Substitutions in a minibinder against a Maribacter DUF3347 protein

The starting design was a 72-residue minibinder, modelled against a DUF3347 domain-containing protein from Maribacter sp. 4G9. All structures and binding effects described here were computed, and none was measured.

Target sequence: MELSKNTQSIFQKSLKPYLKMKDAFVDSDAINTSAFAKETLEEIQLIRESELGTMEKSHVAKIKKMLGAISENDDIENQRSHFVLLNQNMVPIVMNIDNIDPKVFIQKCPMANNNKGAFWISADTEIRNPYYGDAMLTCGSVIDTVQ

Starting design: QELFIFDFDFDEASFGITEEELEEYARLKMENPEELEELLREAGYSRGNIRYIFIQLEAILEKAIAYALKNQ

Predicted structure:
């Protein structure tokens, strides 16, 4: 099932504050993480539910809930737990967008999320892990490119 | 034989896939991944969801293989 052009455009616009939020996670900066989660949520809230299939409705509902939880929190570890589930729903949608510009990279650290693995999206191939920050900054790899 | 589904964090509610179904999909991926892709496509999964599901199933299978090798 394809996403509408309008839905794709909104998701693409949401990547700008999303990437700032990811960088704040890398820096273990709970205040900026919260602020950029709110900005990302404001973009995602523009999506028209009537343009979504059943699966996309479920993904978008979870994305909104996790961004809300991150935006209302000032504890980086609690925010990181919500970021895990956010990305489990964000990644499959981003993988379904046509002609993302600039292209993005799907990255994964297998040790994150209690060794169950966790994903994130980056504008760069360089691994700067948002779940560990400085503790294990280079944990991960690029597993896919979306363009 | 049990796959390591419960060592794996997959948002079943958002994907509409139960743990039982995920276990069956992992077995089918091992036996005939092209058939699994067709089945998911026919069930209405988008290409992004199928791509994500395949990444996760591969990780599950890698853990299962590694466990089997360690316990020989």
């Amino acid at each position: 099932m394809e996403l509408s052009k309008n839905t794709q455009s909104i998701f693409q616009k949401s990547l700008k504050p999303y990437l700032k939020m990811k960088d704040a996670f890398v820096d273990s900066d709970a205040i900026n993480t919260s602020a950029f989660a709110k900005e990302t949520l404001e973009e995602i809230q523009l999506i028209r539910e009537s343009e979504l299939g059943t699966m996309e409705k479920s993904h978008v509902a979870k994305i909104k809930k996790m961004l809300g939880a991150i935006s209302e929190n000032d504890d980086i570890e609690n925010q990181r737990s919500h970021f895990v589930l956010l990305n489990q729903n964000m990644v499959p949608i981003v993988m379904n967008i046509d002609n993302i510009d600039p292209k993005v990279f799907i990255q994964k650290c297998p040790m994150a999320n209690n060794n169950k693995g966790a994903f994130w999206i980056s504008a760069d191939t360089e691994i700067r892990n948002p779940y560990y920050g400085d503790a294990m900054l280079t944990c991960g790899s690029v597993i896919d490119t979306v363009q | 034989q049990e796959l390591f589904i419960f060592d794996f964090d997959f948002d079943e509610a958002s994907f509409g896939i139960t743990e039982e179904e995920l276990e069956e999909y992992a077995r089918l991926k091992m036996e005939n991944p092209e058939e699994l892709e067709e089945l998911l496509r026919e069930a209405g999964y988008s290409r992004g969801n199928i791509r994500y599901i395949f990444i996760q199933l591969e990780a599950i299978l890698e853990k299962a293989i590694a466990y089997a090798l360690k316990n020989q």

The binder sat on the target with a loop and its third helix. In the loop, Asp9, Asp11, Ser14 and Phe15 reached target residues including His59, Lys62, Gln88, Asn89 and Lys116. The helix, running past binder Arg47, Tyr52 and Lys63, lay across target Pro92, Met95 and Phe119. Each step below was made on the parent, meaning the best design up to that point, and compared with it.

The first step, Tyr45Glu, made predicted binding much weaker. Binder Tyr45 had rested against target Met55, and the variant could not be placed reliably on the target. A charged carboxylate is probably a poor replacement for an aromatic ring beside methionine. The parent was kept.

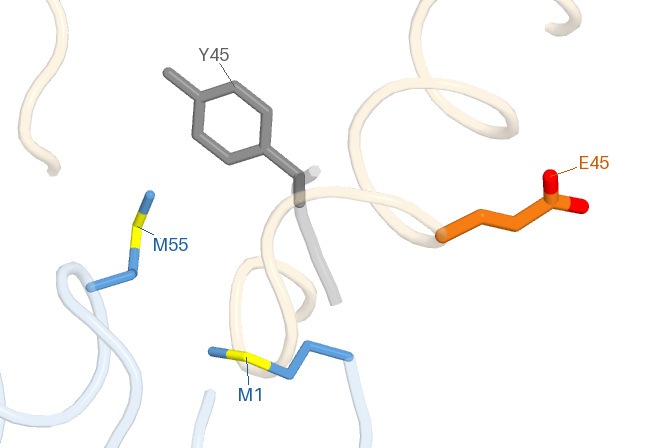
Tyr45Glu overlaid on the parent's pose near target Met1 and Met55, with the old side chain gray, the new one orange and target residues blue. In every panel, a dashed line is a polar contact in that particular model; only those that persist from model to model count as bonds in the text.

With Phe10Asp, computed binding went down sharply, and the substitution was dropped. Phenylalanine had only grazed target Gln88, and aspartate only grazed target Leu85. However, neighboring binder Asp9 lost its hold on target Gln88, Asn113 and Lys116, suggesting that the ring helped shape the loop.

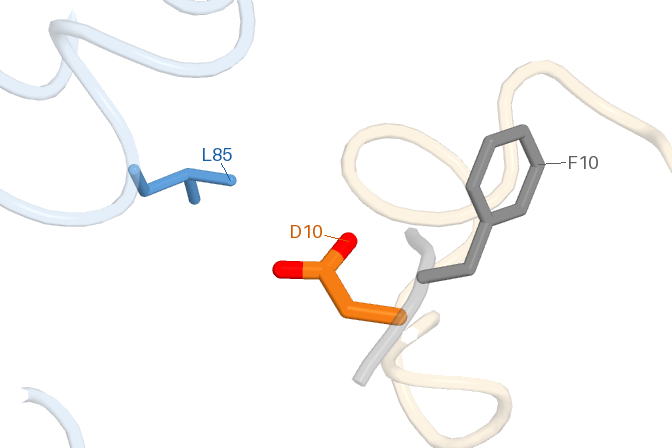
Phe10Asp near target Leu85, with the parent overlaid on the new pose.

Arg47Met decreased predicted affinity and was discarded. The arginine had hydrogen-bonded to target Asn96 and formed a salt bridge with target Asp98. Methionine is long but uncharged, with no donor group in its side chain, and merely brushed Asn96. A new bond from binder Arg51 to the target Met95 backbone apparently did not compensate.

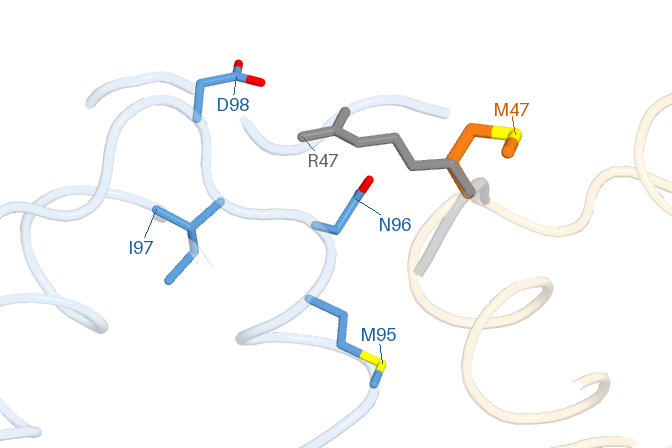
Arg47Met beside target Met95, Asn96, Ile97 and Asp98.

Lys63His was computed to be unfavorable, so lysine stayed. It had donated a hydrogen bond to the backbone of target Asn115, whereas histidine made only faint contact, probably for lack of reach. Binder Asp7 settled against target Lys116 in this variant.

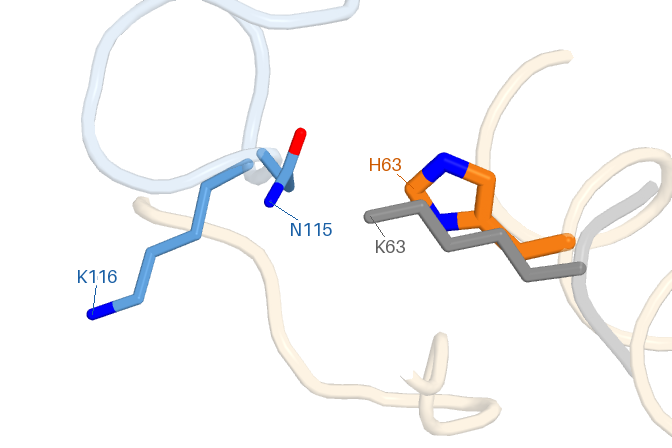
Lys63His beside target Asn115 and Lys116.

Predicted binding was far weaker after Phe15Ala, which was not retained. The ring had packed against target His59 and Pro92, a surface that a methyl group could not cover; alanine just skimmed target Met55. The loop seemed to loosen too, as binder Asp9 let go of target Asn113 and Lys116, and binder Asp11 left target Leu85.

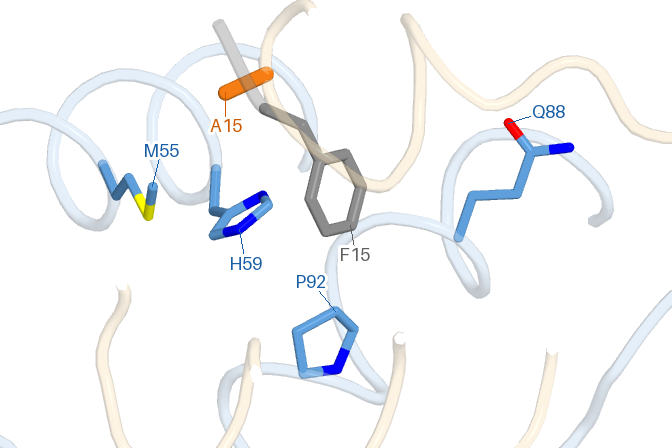
Phe15Ala among target Met55, His59, Gln88 and Pro92.

For Ala59Leu, computed binding went down, and the parent stood. Leucine packed against target Lys108, which alanine had hardly reached, and binder Ser14 gained a hydrogen bond to target Ser58. But binder Ile55 traded its packing on target Phe119 for contact with target Asp144. The added bulk may have nudged the helix off a better hydrophobic fit.

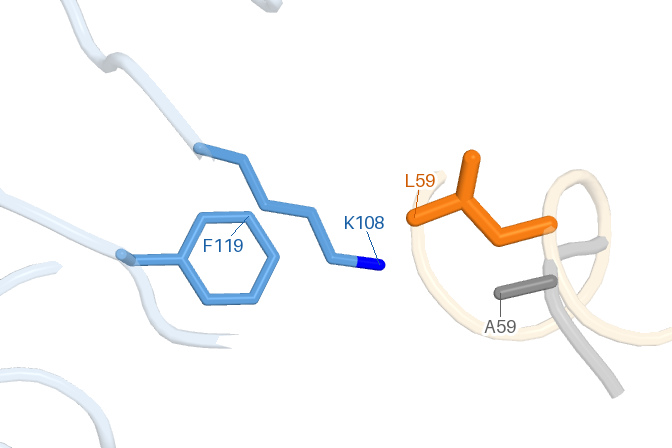
Ala59Leu beside target Lys108 and Phe119.

Asp11Glu weakened predicted binding and was set aside. Aspartate had formed a salt bridge with target Lys62, packed on target Leu85, and hydrogen-bonded to target Asn89 and, through its backbone, target Gln88. Glutamate kept only a slight touch on Lys62. Binder Glu12 and Ala13 found new contacts while binder Asp9 lost some. The charge was unchanged, so the extra methylene probably spoiled the fit.

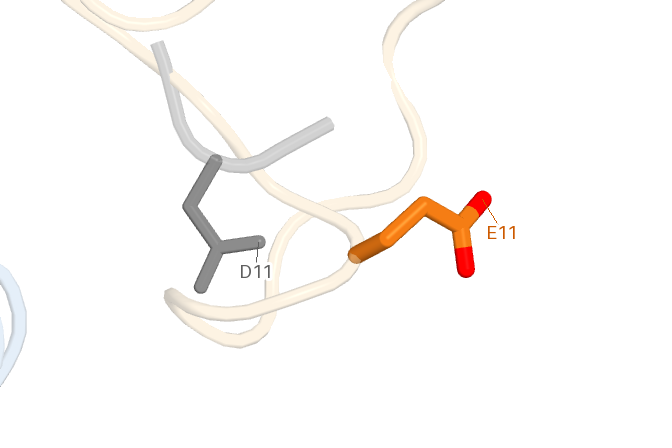
Asp11Glu, with the parent overlaid on the new pose and no target residue near enough to draw.

Phe8Val increased predicted affinity, and this variant became the parent. Both side chains made only marginal contact with target Lys116, so the contacts did not explain the gain. Valine's branched side chain may have suited the loop's conformation.

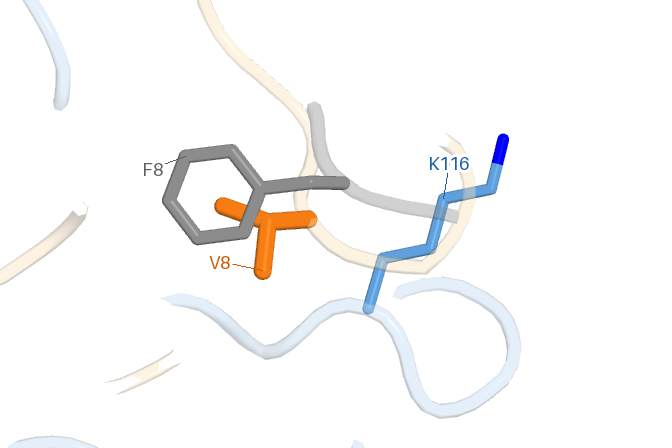
Phe8Val near target Lys116.

Next came Phe10Leu, which was computed to be unfavorable and was dropped. The light contact with target Gln88 disappeared, as did the hydrogen bond from binder Asp11 to target Asn89. Both replacements at this position disturbed a neighbor, so the loop seemed to need the ring's size or shape as well as its hydrophobicity.

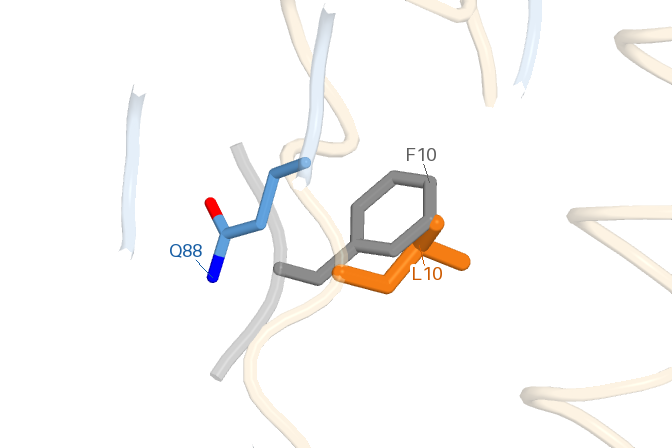
Phe10Leu near target Gln88.

Arg47Lys/Tyr52Leu/Gln56Ser decreased predicted affinity greatly, and none of these was kept. No dependable pose emerged. In the parent, Arg47 had engaged target Asn96 and Asp98, Tyr52 had lain against target Gln88, Val91, Pro92 and Phe119, and Gln56 had also touched Phe119. The smaller side chains plausibly left this surface poorly covered, but their separate effects were unknown.

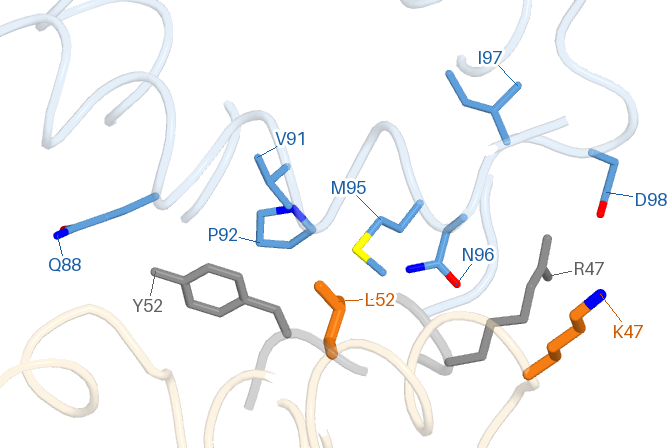
Tyr52Leu and Arg47Lys among target Gln88, Val91, Pro92, Met95, Asn96, Ile97 and Asp98.

Asn49His left computed binding about the same, and the parent was retained. Histidine preserved the hydrogen bond to target His59 and added packing on that residue and target Met55. Binder Ser14 and Ser46 gained hydrogen bonds to target Lys62 and Asn96, respectively, while binder Asp11 and Ser14 lost theirs to target Asn89. Gains and losses apparently cancelled.

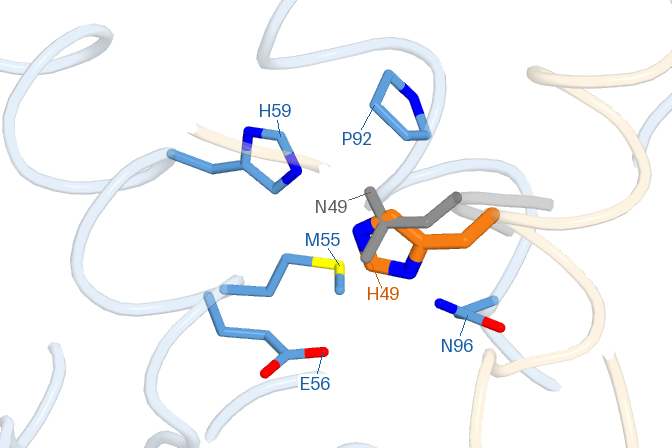
Asn49His among target Met55, Glu56, His59, Pro92 and Asn96.

With Asp9Ser, predicted binding was stronger, and the substitution was carried forward. Aspartate had hydrogen-bonded to target Gln88 and Asn113 and packed on target Lys116. Serine lost the Asn113 bond and the backbone bond to Gln88, but kept a side-chain bond to Gln88 and the packing, and paired its backbone with that of Lys116. A small, neutral side chain may have allowed this pairing while being easier to shield from water.

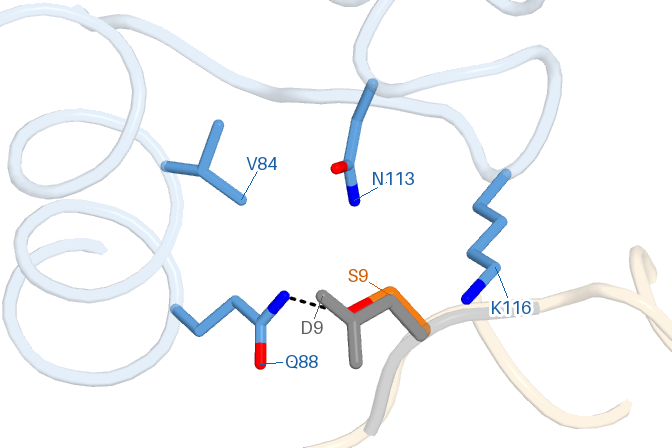
Asp9Ser among target Val84, Gln88, Asn113 and Lys116.

Computed binding went down with Ala26Val, which was discarded. Neither residue, in the binder's first helix, made steady contact with the target. A backbone hydrogen bond to target Gln88 passed from binder Asp11 to Ser9, which did not clearly explain the result. Valine suits helices less well than alanine and may have disturbed the fold.

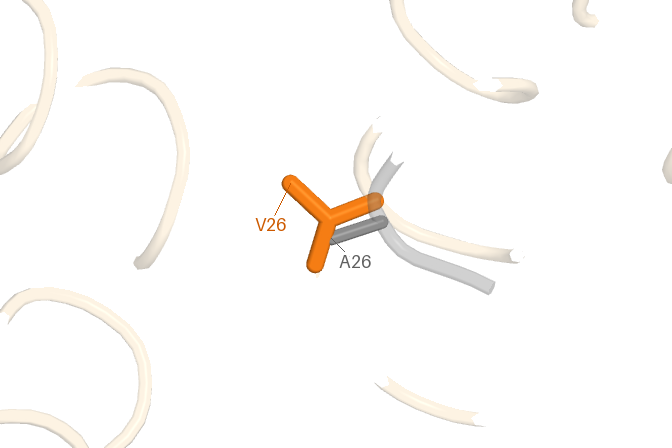
Ala26Val, with no target residue near enough to draw.

Asp11Asn/Tyr45Ile/Gly48Val was computed to be strongly unfavorable, and the parent stayed. The complex had no trustworthy arrangement. The substitutions removed the charge facing target Lys62, took away the ring on target Met55, and added bulk where glycine had skirted target Pro92, Met95 and Asn96. Any of them could have contributed.

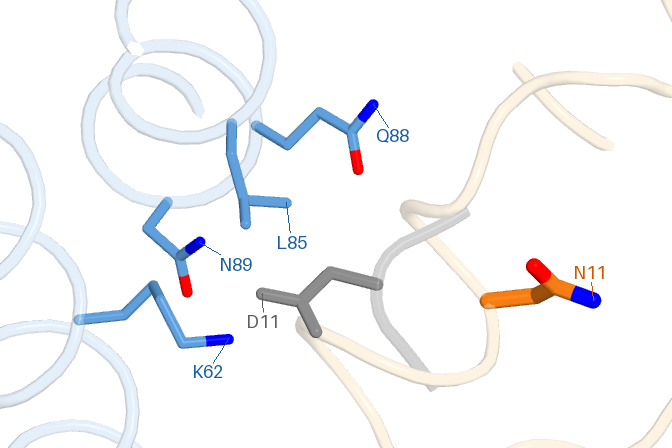
Asp11Asn overlaid on the parent's pose beside target Lys62, Leu85, Gln88 and Asn89.

Asp7Gln brought a large decrease in predicted affinity and was not adopted. Aspartate had lightly touched target Asn115 and Lys116, glutamine lightly touched only Lys116, and binder Tyr52 lost its packing on target Gln88. Negative charge near the lysine may have helped, though such modest contact changes hardly accounted for the size of the effect.

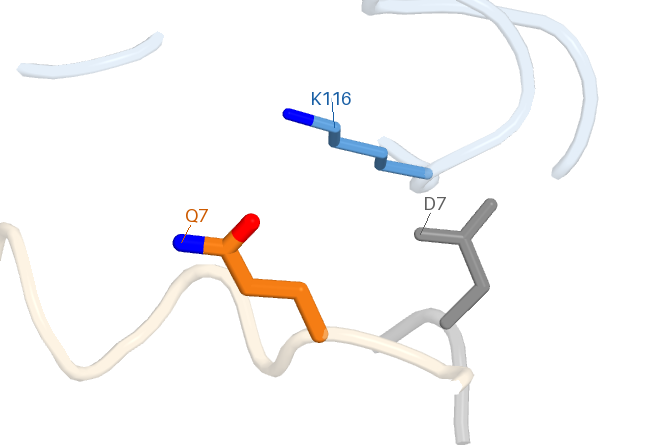
Asp7Gln near target Lys116, with the parent overlaid on the new pose.

After Phe6Glu/Asn32Asp/Asn49Asp, computed binding went up, and all three were kept. Glu6 just reached target Lys116, where phenylalanine had made no steady contact. Binder position 32 stayed off the interface, and Asp49 maintained the hydrogen bond to target His59. Added negative charge may have suited the nearby lysine and histidine, but no single substitution could be credited.

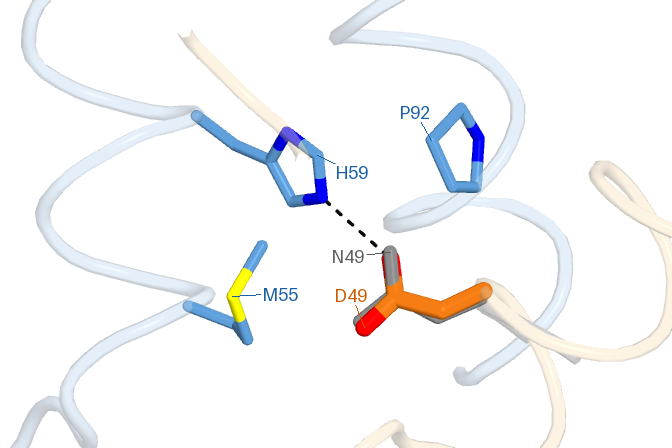
Asn49Asp beside target Met55, His59 and Pro92.

That variant was the best overall. It carried Phe6Glu/Phe8Val/Asp9Ser/Asn32Asp/Asn49Asp, had a confidently modelled interface, and was predicted to bind much more strongly than the starting design.

Final design: QELFIEDVSFDEASFGITEEELEEYARLKMEDPEELEELLREAGYSRGDIRYIFIQLEAILEKAIAYALKNQ

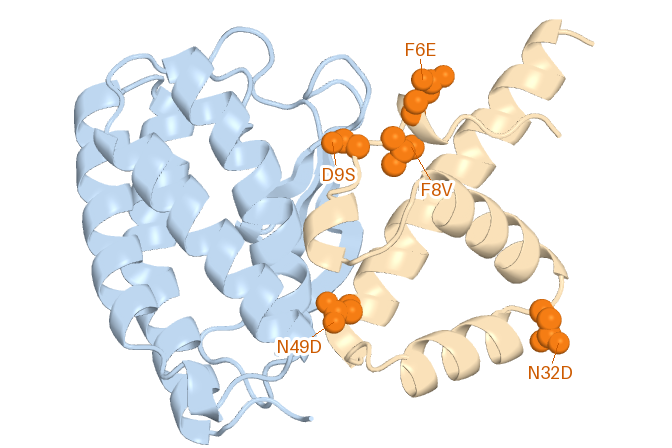
The whole final complex, with the target pale blue, the binder pale orange and side chains that differ from the start as orange spheres.

For this target, the predictions favored aromatic binder residues on the nonpolar patches: Phe15 on target His59 and Pro92, and Tyr45 on target Met55. Binder Tyr52 and Ile55 covered target Phe119 in the best design, although neither was varied alone. Around them, the favored polar residues were a short, acidic Asp11 for target Lys62 and Asn89, a small Ser9 for target Gln88 and the Lys116 backbone, Arg47 for target Asn96 and Asp98, and a long Lys63 for the target Asn115 backbone. Binder position 49 accepted several hydrogen-bonding partners for target His59.

The predictions also favored Asp7, Val8 and Phe10 in the binder's loop, despite their slight contact with the target. They argued against removing the rings at binder positions 10, 15 and 45, lengthening Asp11, neutralizing Asp7 or Arg47, and enlarging Ala26 or Ala59.